# Interface mutations in a minibinder against a Haloglomus ester cyclase

Target, an ester cyclase from Haloglomus (possibly one domain of it): MDASTATPTTVRERLTEAWNDHDREAMAERYAEELAVPNAEPDTRSRAEQLDAEMAFFESFPDATATIQDLFAAPDGDRVFVRWHVTATHDGNFAGIAPTGNSLSYEEWALYEVADGHITGIRATRDSLEMLEQLDALDWPPEEGEGSW

Starting design, a 94-residue minibinder: SKFIDFVYEHLSEEDARIFERLLAFFRDNPNLDANELIRAIAKQTKDPKARKLLRLFLRLIEAYYSFPDDDDDEEIVEIIVRRVLRDSDDIFRR

Modelled complex:
């Protein structure tokens, strides 16, 4: 099976399978050499940089598993939307937070661009407040009934 | 933008002013990453009701910066905004 027969939906499903195996080589097969990342600075990322970030995430969350909740192709036929739910245990340093042993459970919503059977772009969003709260990384003041906001 | 207009269609005037302040806070601190900004805001938020609004507004702000293009992404942006607002439905009912 080669990239010329893959659809955007199929490519994104195969990425999820590879991600759940924590398999760098299988994930590498889903990405183009350069990725557009429009919501980032710089707004491009090499395949190697993307894989390094994913592998670092698995070092921090060795049991990370994701389940697709929604998956559909955009009307233009070149993009695919995914909503997936990630569960994990916080077992390594992540974003400057020492391992807590806490459970992590969150959704990520993303739009992937696909060309010639390879991912060429990623836009993603997630609930960062929820993640930080789950990792005990928020320093809420004592409740007094009057907030700064 | 169509994203911001759509959000304001669903907020009271009071909540819209709070949302505008948060959006300005992110705009005025472009060198801090999102986790640093969120931790800083949480440190100042004592009111439990304000904490619930903070979660909704940060979710909307993160979506705004992820999907700013209104032309080819309008359907997807609308889906995202509706889902965020639906998941926080208890805030908007009162």
């Amino acid at each position: 099976m080669d990239a010329s027969t893959a659809t955007p939906t199929t490519v994104r499903e195969r990425l999820t399978e590879a991600w759940n195996d924590h398999d760098r080589e299988a994930m590498a097969e889903r990405y183009a050499e350069e990725l557009a990342v429009p919501n980032a600075e710089p707004d491009t990322r090499s395949r190697a940089e993307q894989l390094d970030a994913e592998m670092a995430f698995f070092e921090s969350f060795p049991d990370a598993t994701a389940t697709i909740q929604d998956l559909f192709a955009a009307p233009d036929g070149d993009r695919v939307f995914v909503r997936w739910h990630v569960t994990a245990t916080h077992d390594g340093n992540f974003a400057g937070i020492a391992p807590t042993g806490n459970s992590l459970s969150y959704e990520e919503w993303a739009l992937y661009e696909v060309a010639d059977g390879h991912i060429t772009g990623i836009r993603a969003t997630r609930d960062s407040l929820e993640m930080l709260e789950q990792l005990d990384a928020l320093d809420w003041p004592p409740e007094e009934g009057e907030g700064s906001w | 933008s169509k994203f911001i207009d759509f959000v304001y269609e669903h907020l009271s005037e009071e909540d819209a002013r709070i949302f505008e302040r948060l959006l300005a806070f992110f705009r005025d601190n472009p060198n801090l990453d999102a986790n640093e900004l969120i931790r800083a805001i949480a440190k100042q938020t004592k009111d439990p009701k304000a904490r619930k609004l903070l979660r909704l507004f940060l979710r909307l702000i993160e979506a705004y910066y992820s999907f700013p293009d209104d032309d080819d992404d309008e359907e997807i942006v609308e889906i995202i905004v509706r889902r965020v607002l639906r998941d926080s439905d208890d805030i908007f009912r009162r």

The site spans the target's strands around W109 and R123, the segment from T125 into the helix bearing L129, L132 and E133, and the loop around W140. Binder helix 3 lies against target L132 and that loop. Helix 4 runs from the loop to the strands, which helix 5 also contacts.

All structures and outcomes here are computed predictions, not laboratory measurements. Each step introduces one binder mutation into the running best, which is initially the starting design.

## Helix 3

The predicted affinity conferred by N35→F exceeds that of the starting design. Binder N35 touches only target L132, whereas the phenylalanine also reaches F94, A95, S128 and M131. These residues form a largely nonpolar patch, and covering it with an aromatic ring in place of a small amide probably accounts for the gain. The mutation is carried forward.

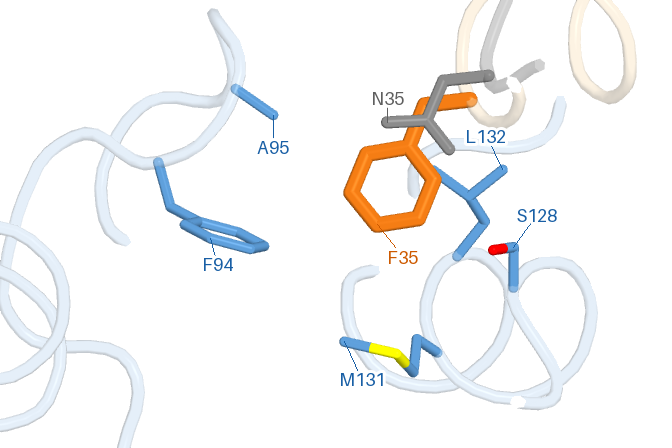
N35→F beside target F94, A95, S128, M131 and L132, with the old side chain in gray, the new one in orange and target residues in blue. Here and below, any dashes link polar atoms that lie close in one sampled model; a bond that most other predictions lack is treated as absent in the text.

Benchmarked against the running best, the K43→M variant ranks lower for predicted binding. The lysine rests against target D139, while methionine only grazes A137 and L138. Binder A42 gains a backbone hydrogen bond to target W140, but contacts with target S128 and W149 disappear. A positive side chain may suit this acidic neighbor better, although no salt bridge is modelled. K43 stays.

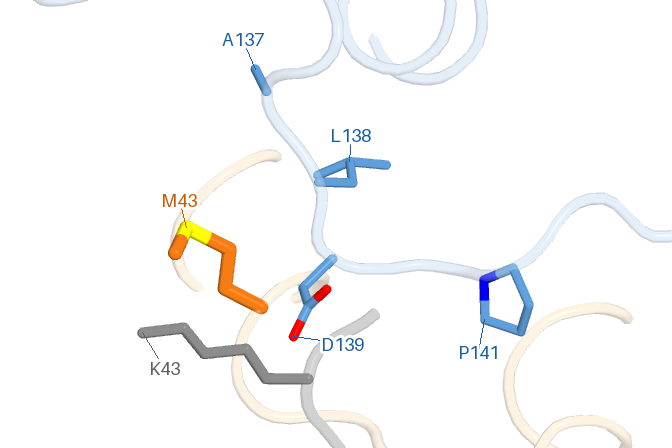
K43→M with target A137, L138, D139 and P141.

The next mutation, A42→S, leaves expected binding about the same. Serine lies against target W140 just as alanine does, suggesting that there is room for a small hydroxyl. Elsewhere, binder K43 loses target D139, and binder R59 exchanges its contacts with target T125 and R126 for a salt bridge to D127. Without a net benefit, the alanine is kept.

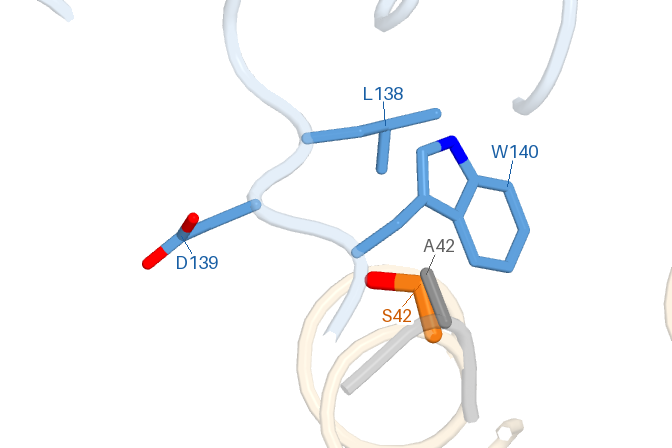
A42→S with target L138, D139 and W140.

## Polar side chains of helices 3 and 4

The model suggests that E62→V greatly hinders recognition of the target. This helix 4 glutamate sits against target S128 and hydrogen-bonds to both its side chain and its backbone. S128 lies at the start of a helix, where exposed backbone NH groups typically welcome a carboxylate. Valine is short and nonpolar, and merely touches target T125. Losing the S128 bonds is the likely cost, and E62 is retained.

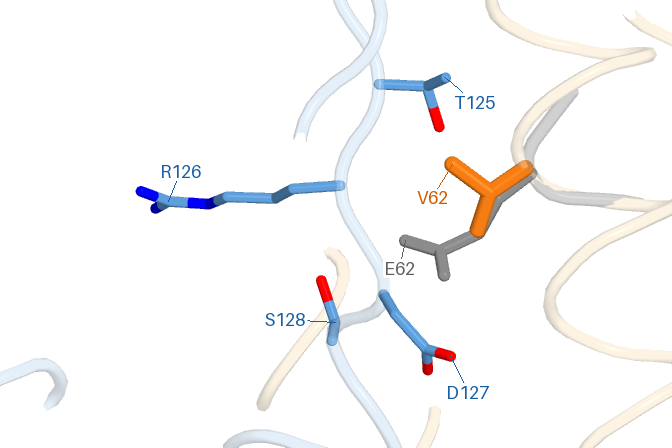
E62→V with target T125, R126, D127 and S128.

The computed affinity conferred by R39→W falls far below that of the running best. In helix 3, the arginine lies along target L132 and donates a hydrogen bond to the backbone of A137. The tryptophan variant cannot be placed on the target with confidence, so its contacts are unknown. A rigid, bulky ring may not fit where a flexible chain does, but this remains conjecture. R39 stays.

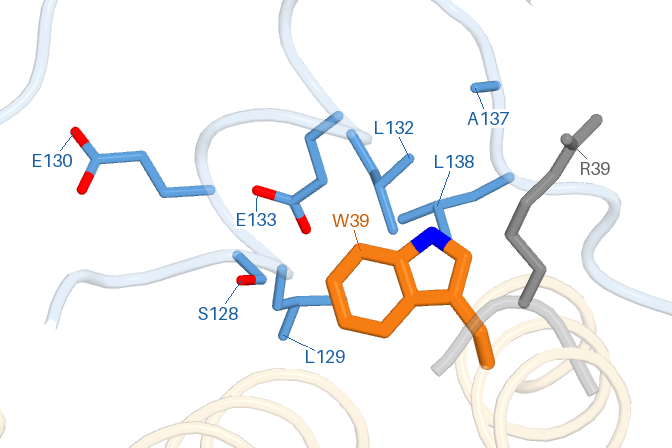
R39→W overlaid on the earlier design's pose, with target S128, L129, E130, L132, E133, A137 and L138.

Compared with the running best, the R59→M variant places lower for predicted binding. This helix 4 arginine hydrogen-bonds to target T125 and touches R126 and D127. Methionine keeps only the D127 contact, and binder E62 loses its bond to the target S128 backbone. Because A42→S gives up the T125 bond at no evident cost, the weakened E62 interaction or the missing charge beside D127 may matter more. The arginine is kept.

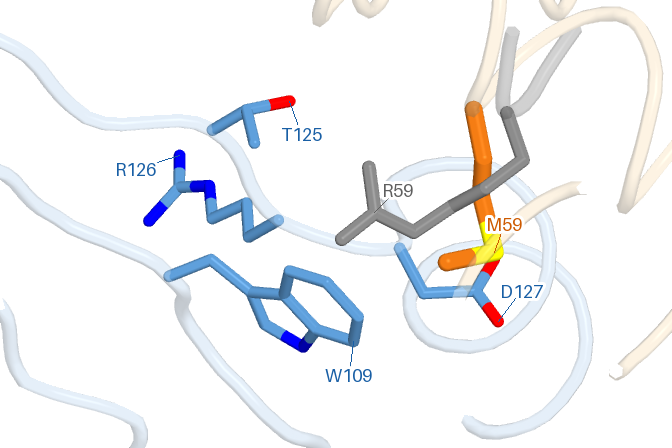
R59→M with target W109, T125, R126 and D127.

## Helices 2 and 4

Turning to Y65→L, the prediction is that it helps binding. Both side chains, late in helix 4, only brush target N39. Binder P68 now settles against N39, while binder R55 and L58 lose contacts with target E130 and L129, respectively. These shifts do not clearly explain the improvement, which may be an indirect effect on how the helix and the following loop sit. The mutation joins N35→F in the running best.

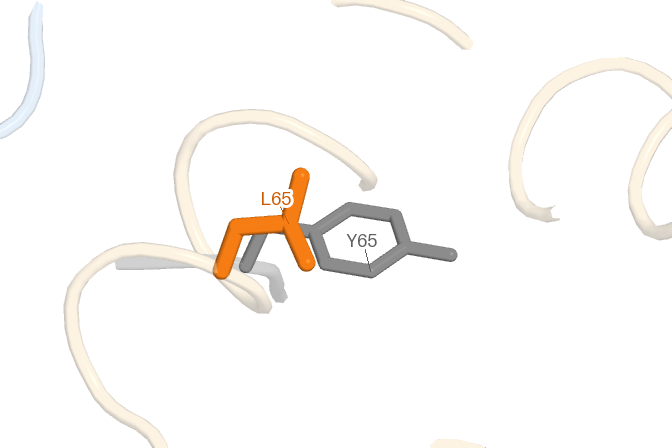
Y65→L, with no target residue near enough to be drawn.

According to the model, I18→L has no appreciable effect on target recognition. Neither residue at this helix 2 position makes a consistent contact with the target. The result fits an exchange between similar hydrophobic side chains outside the main interface, and I18 remains.

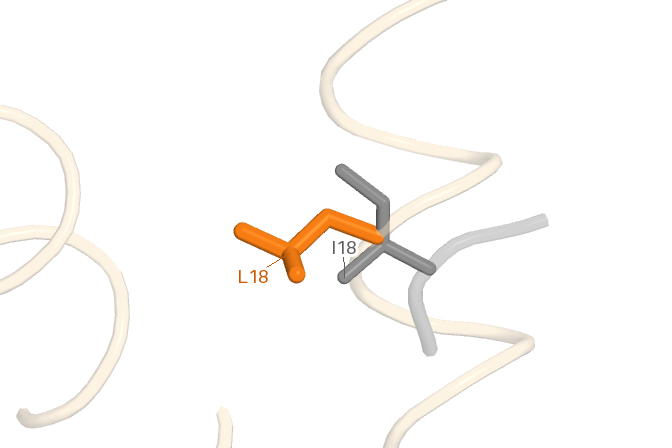
I18→L, with no target residue within drawing range.

## Helix 4 along target T125 to E133

With R55→L, predicted affinity trails that of the running best by a wide margin. The arginine does two jobs, laying its aliphatic portion against target L129 and forming a salt bridge with E133. Leucine preserves only the first, and the backbone of binder A63 also loses a hydrogen bond to target T125. Nonpolar contact alone thus appears insufficient next to the acidic E133. R55 is retained.

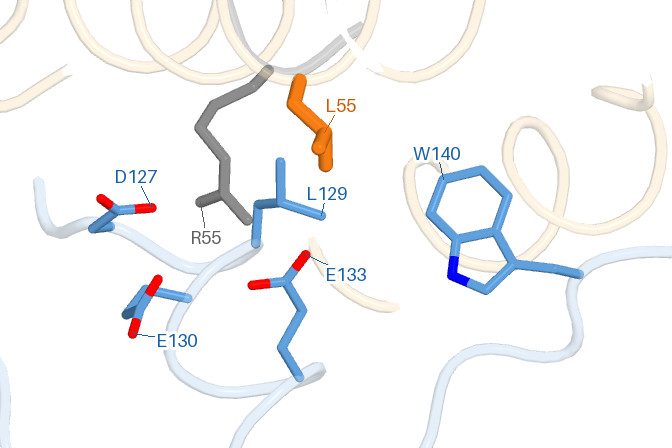
R55→L with target D127, L129, E130, E133 and W140.

Set against the running best, the E62→Q variant ranks lower for computed binding. Glutamine has the reach of glutamate and still hydrogen-bonds to the target S128 side chain, but the bond to its backbone is lost. Binder R59 and A63 also lose their bonds to target T125. The penalty is smaller than with valine, consistent with a neutral amide reproducing only part of the carboxylate's role. The mutation is discarded.

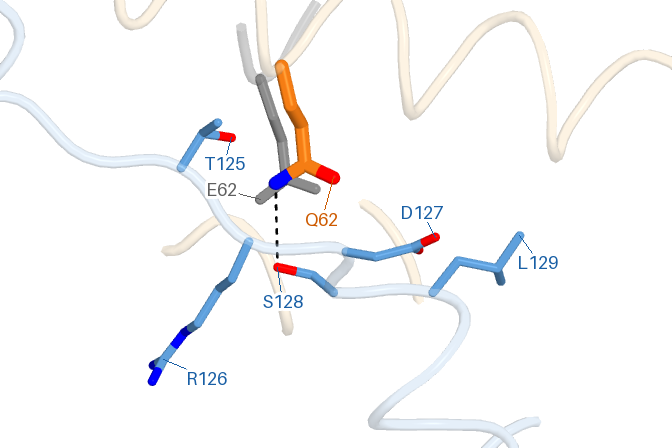
E62→Q with target T125, R126, D127, S128 and L129.

Next, L58→K is expected to hurt binding severely. The leucine makes only marginal contact with target L129, and lysine actually engages it more fully. However, binder I38 and E62 no longer nestle against target S128, and the bond from binder A63 to target T125 disappears. A charge in these nonpolar surroundings may be poorly solvated or may disturb the seating of helices 3 and 4. L58 stays.

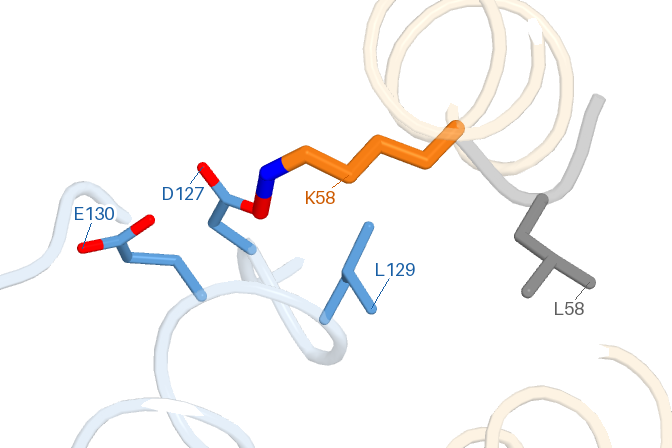
L58→K with target D127, L129 and E130.

## Contacts from the target's W140 loop to its strands

The model indicates that T45→I impairs recognition. In the loop after helix 3, threonine touches target W140. Isoleucine keeps that contact and adds W149, while binder D47 gains contacts with target E146 and G147. The contacts do not explain the decline, though they show that touching more of the target's C-terminal tail need not improve a design. T45 is kept.

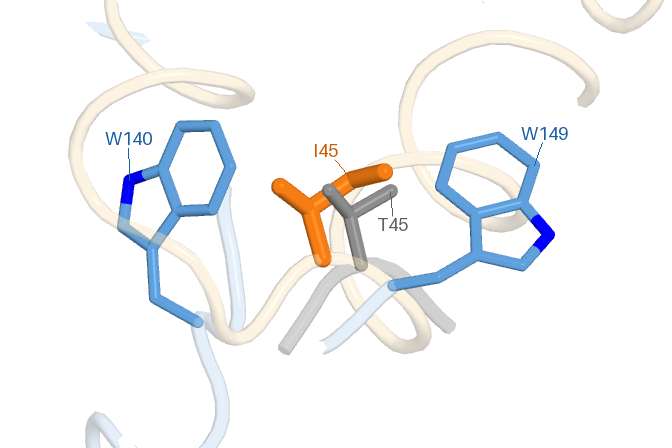
T45→I with target W140 and W149.

The modelled affinity conferred by S66→L is below that of the running best. At the end of helix 4, the serine hydroxyl hydrogen-bonds to the backbone of target A124. Leucine instead lies across target R123, A124 and T125, and bonds to R123 through its own backbone. Binder R59 and A63 lose their bonds to target T125, and binder F67 loses target R123. The larger residue seems to disrupt a close polar fit, so S66 remains.

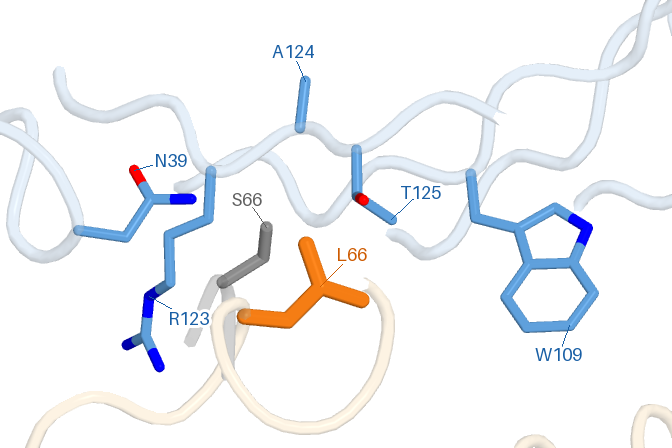
S66→L with target N39, W109, R123, A124 and T125.

Relative to the running best, the E62→D variant ranks far lower for predicted binding. Aspartate keeps the charge but is one methylene shorter. It hydrogen-bonds to target T125 and the R126 backbone, and no longer reaches S128. Across the three substitutions, the two that abandon S128 fare worst, which suggests that reach is critical and that charge alone cannot compensate. E62 is again retained.

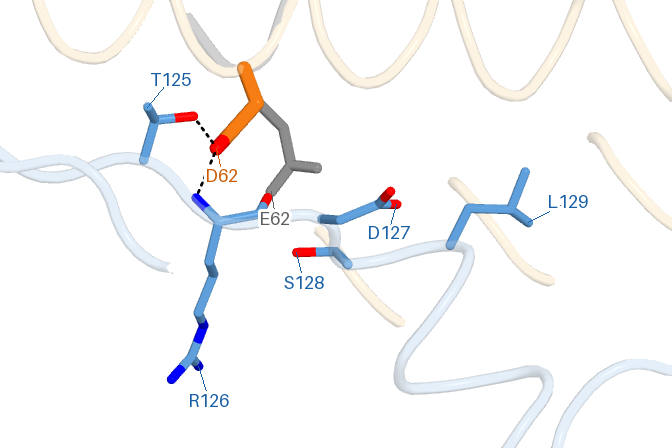
E62→D with target T125, R126, D127, S128 and L129.

As for A42→L, it is predicted to weaken binding. Leucine touches target L138 and W140, as alanine does in the running best, but binder T45 loses target W140 and binder K46 loses target P141. Given that serine is tolerated here, the probable issue is size, with leucine holding the target loop away from its other partners. The alanine stays.

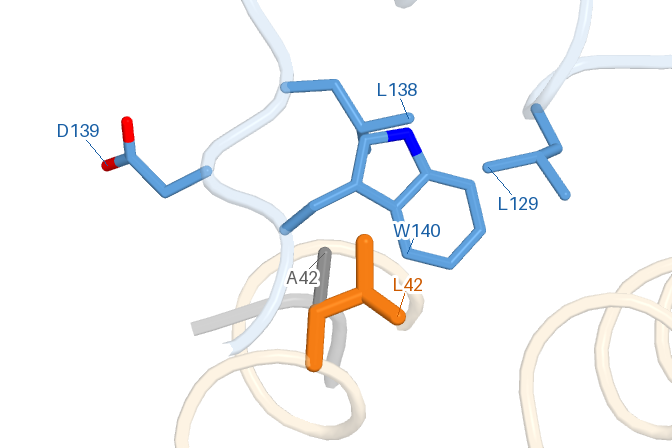
A42→L with target L129, L138, D139 and W140.

## The complete interface

The best design overall carries N35→F/Y65→L. It ranks far above the starting design for predicted binding, and its interface is modelled with confidence.

Final design: SKFIDFVYEHLSEEDARIFERLLAFFRDNPNLDAFELIRAIAKQTKDPKARKLLRLFLRLIEAYLSFPDDDDDEEIVEIIVRRVLRDSDDIFRR

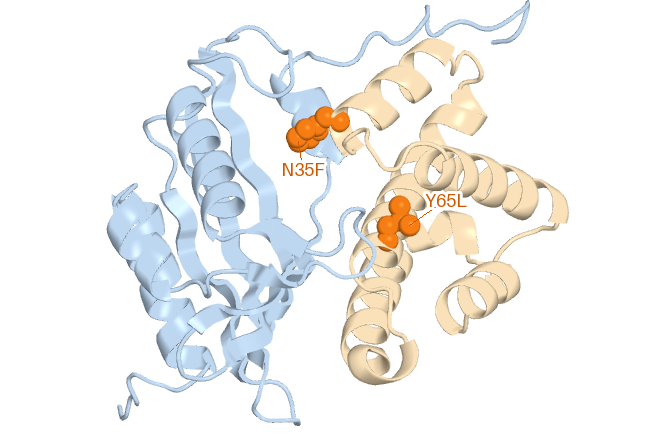
The final complex, with the target in pale blue, the binder in pale orange and the side chains that differ from the start as orange spheres.

The predictions favor a binder that pairs nonpolar coverage with precisely placed polar groups. An aromatic residue at binder position 35 covers target F94, A95, M131 and L132. Glutamate at binder 62 bonds to target S128, and serine at 66 to the target A124 backbone. Binder arginines at 55, 59 and 39 meet target E133, T125 and L132, respectively, and lysine is preferred at 43 beside target D139.

Binder position 42 favors a small side chain against target W140, and 45 favors threonine over isoleucine. Leucine is preferred at 58 and 65, despite little direct contact. Binder I38, R51, L54, F67 and the helix 5 residues D73, I80 and R83 also contact the target, but their preferences are untested.

The predictions disfavor shortening or neutralizing binder E62, replacing the interface arginines with hydrophobic residues, adding bulk at binder 42 or 66, and placing a positive charge at 58. Added contacts tend not to pay off when they displace existing ones around target T125, S128 and W140.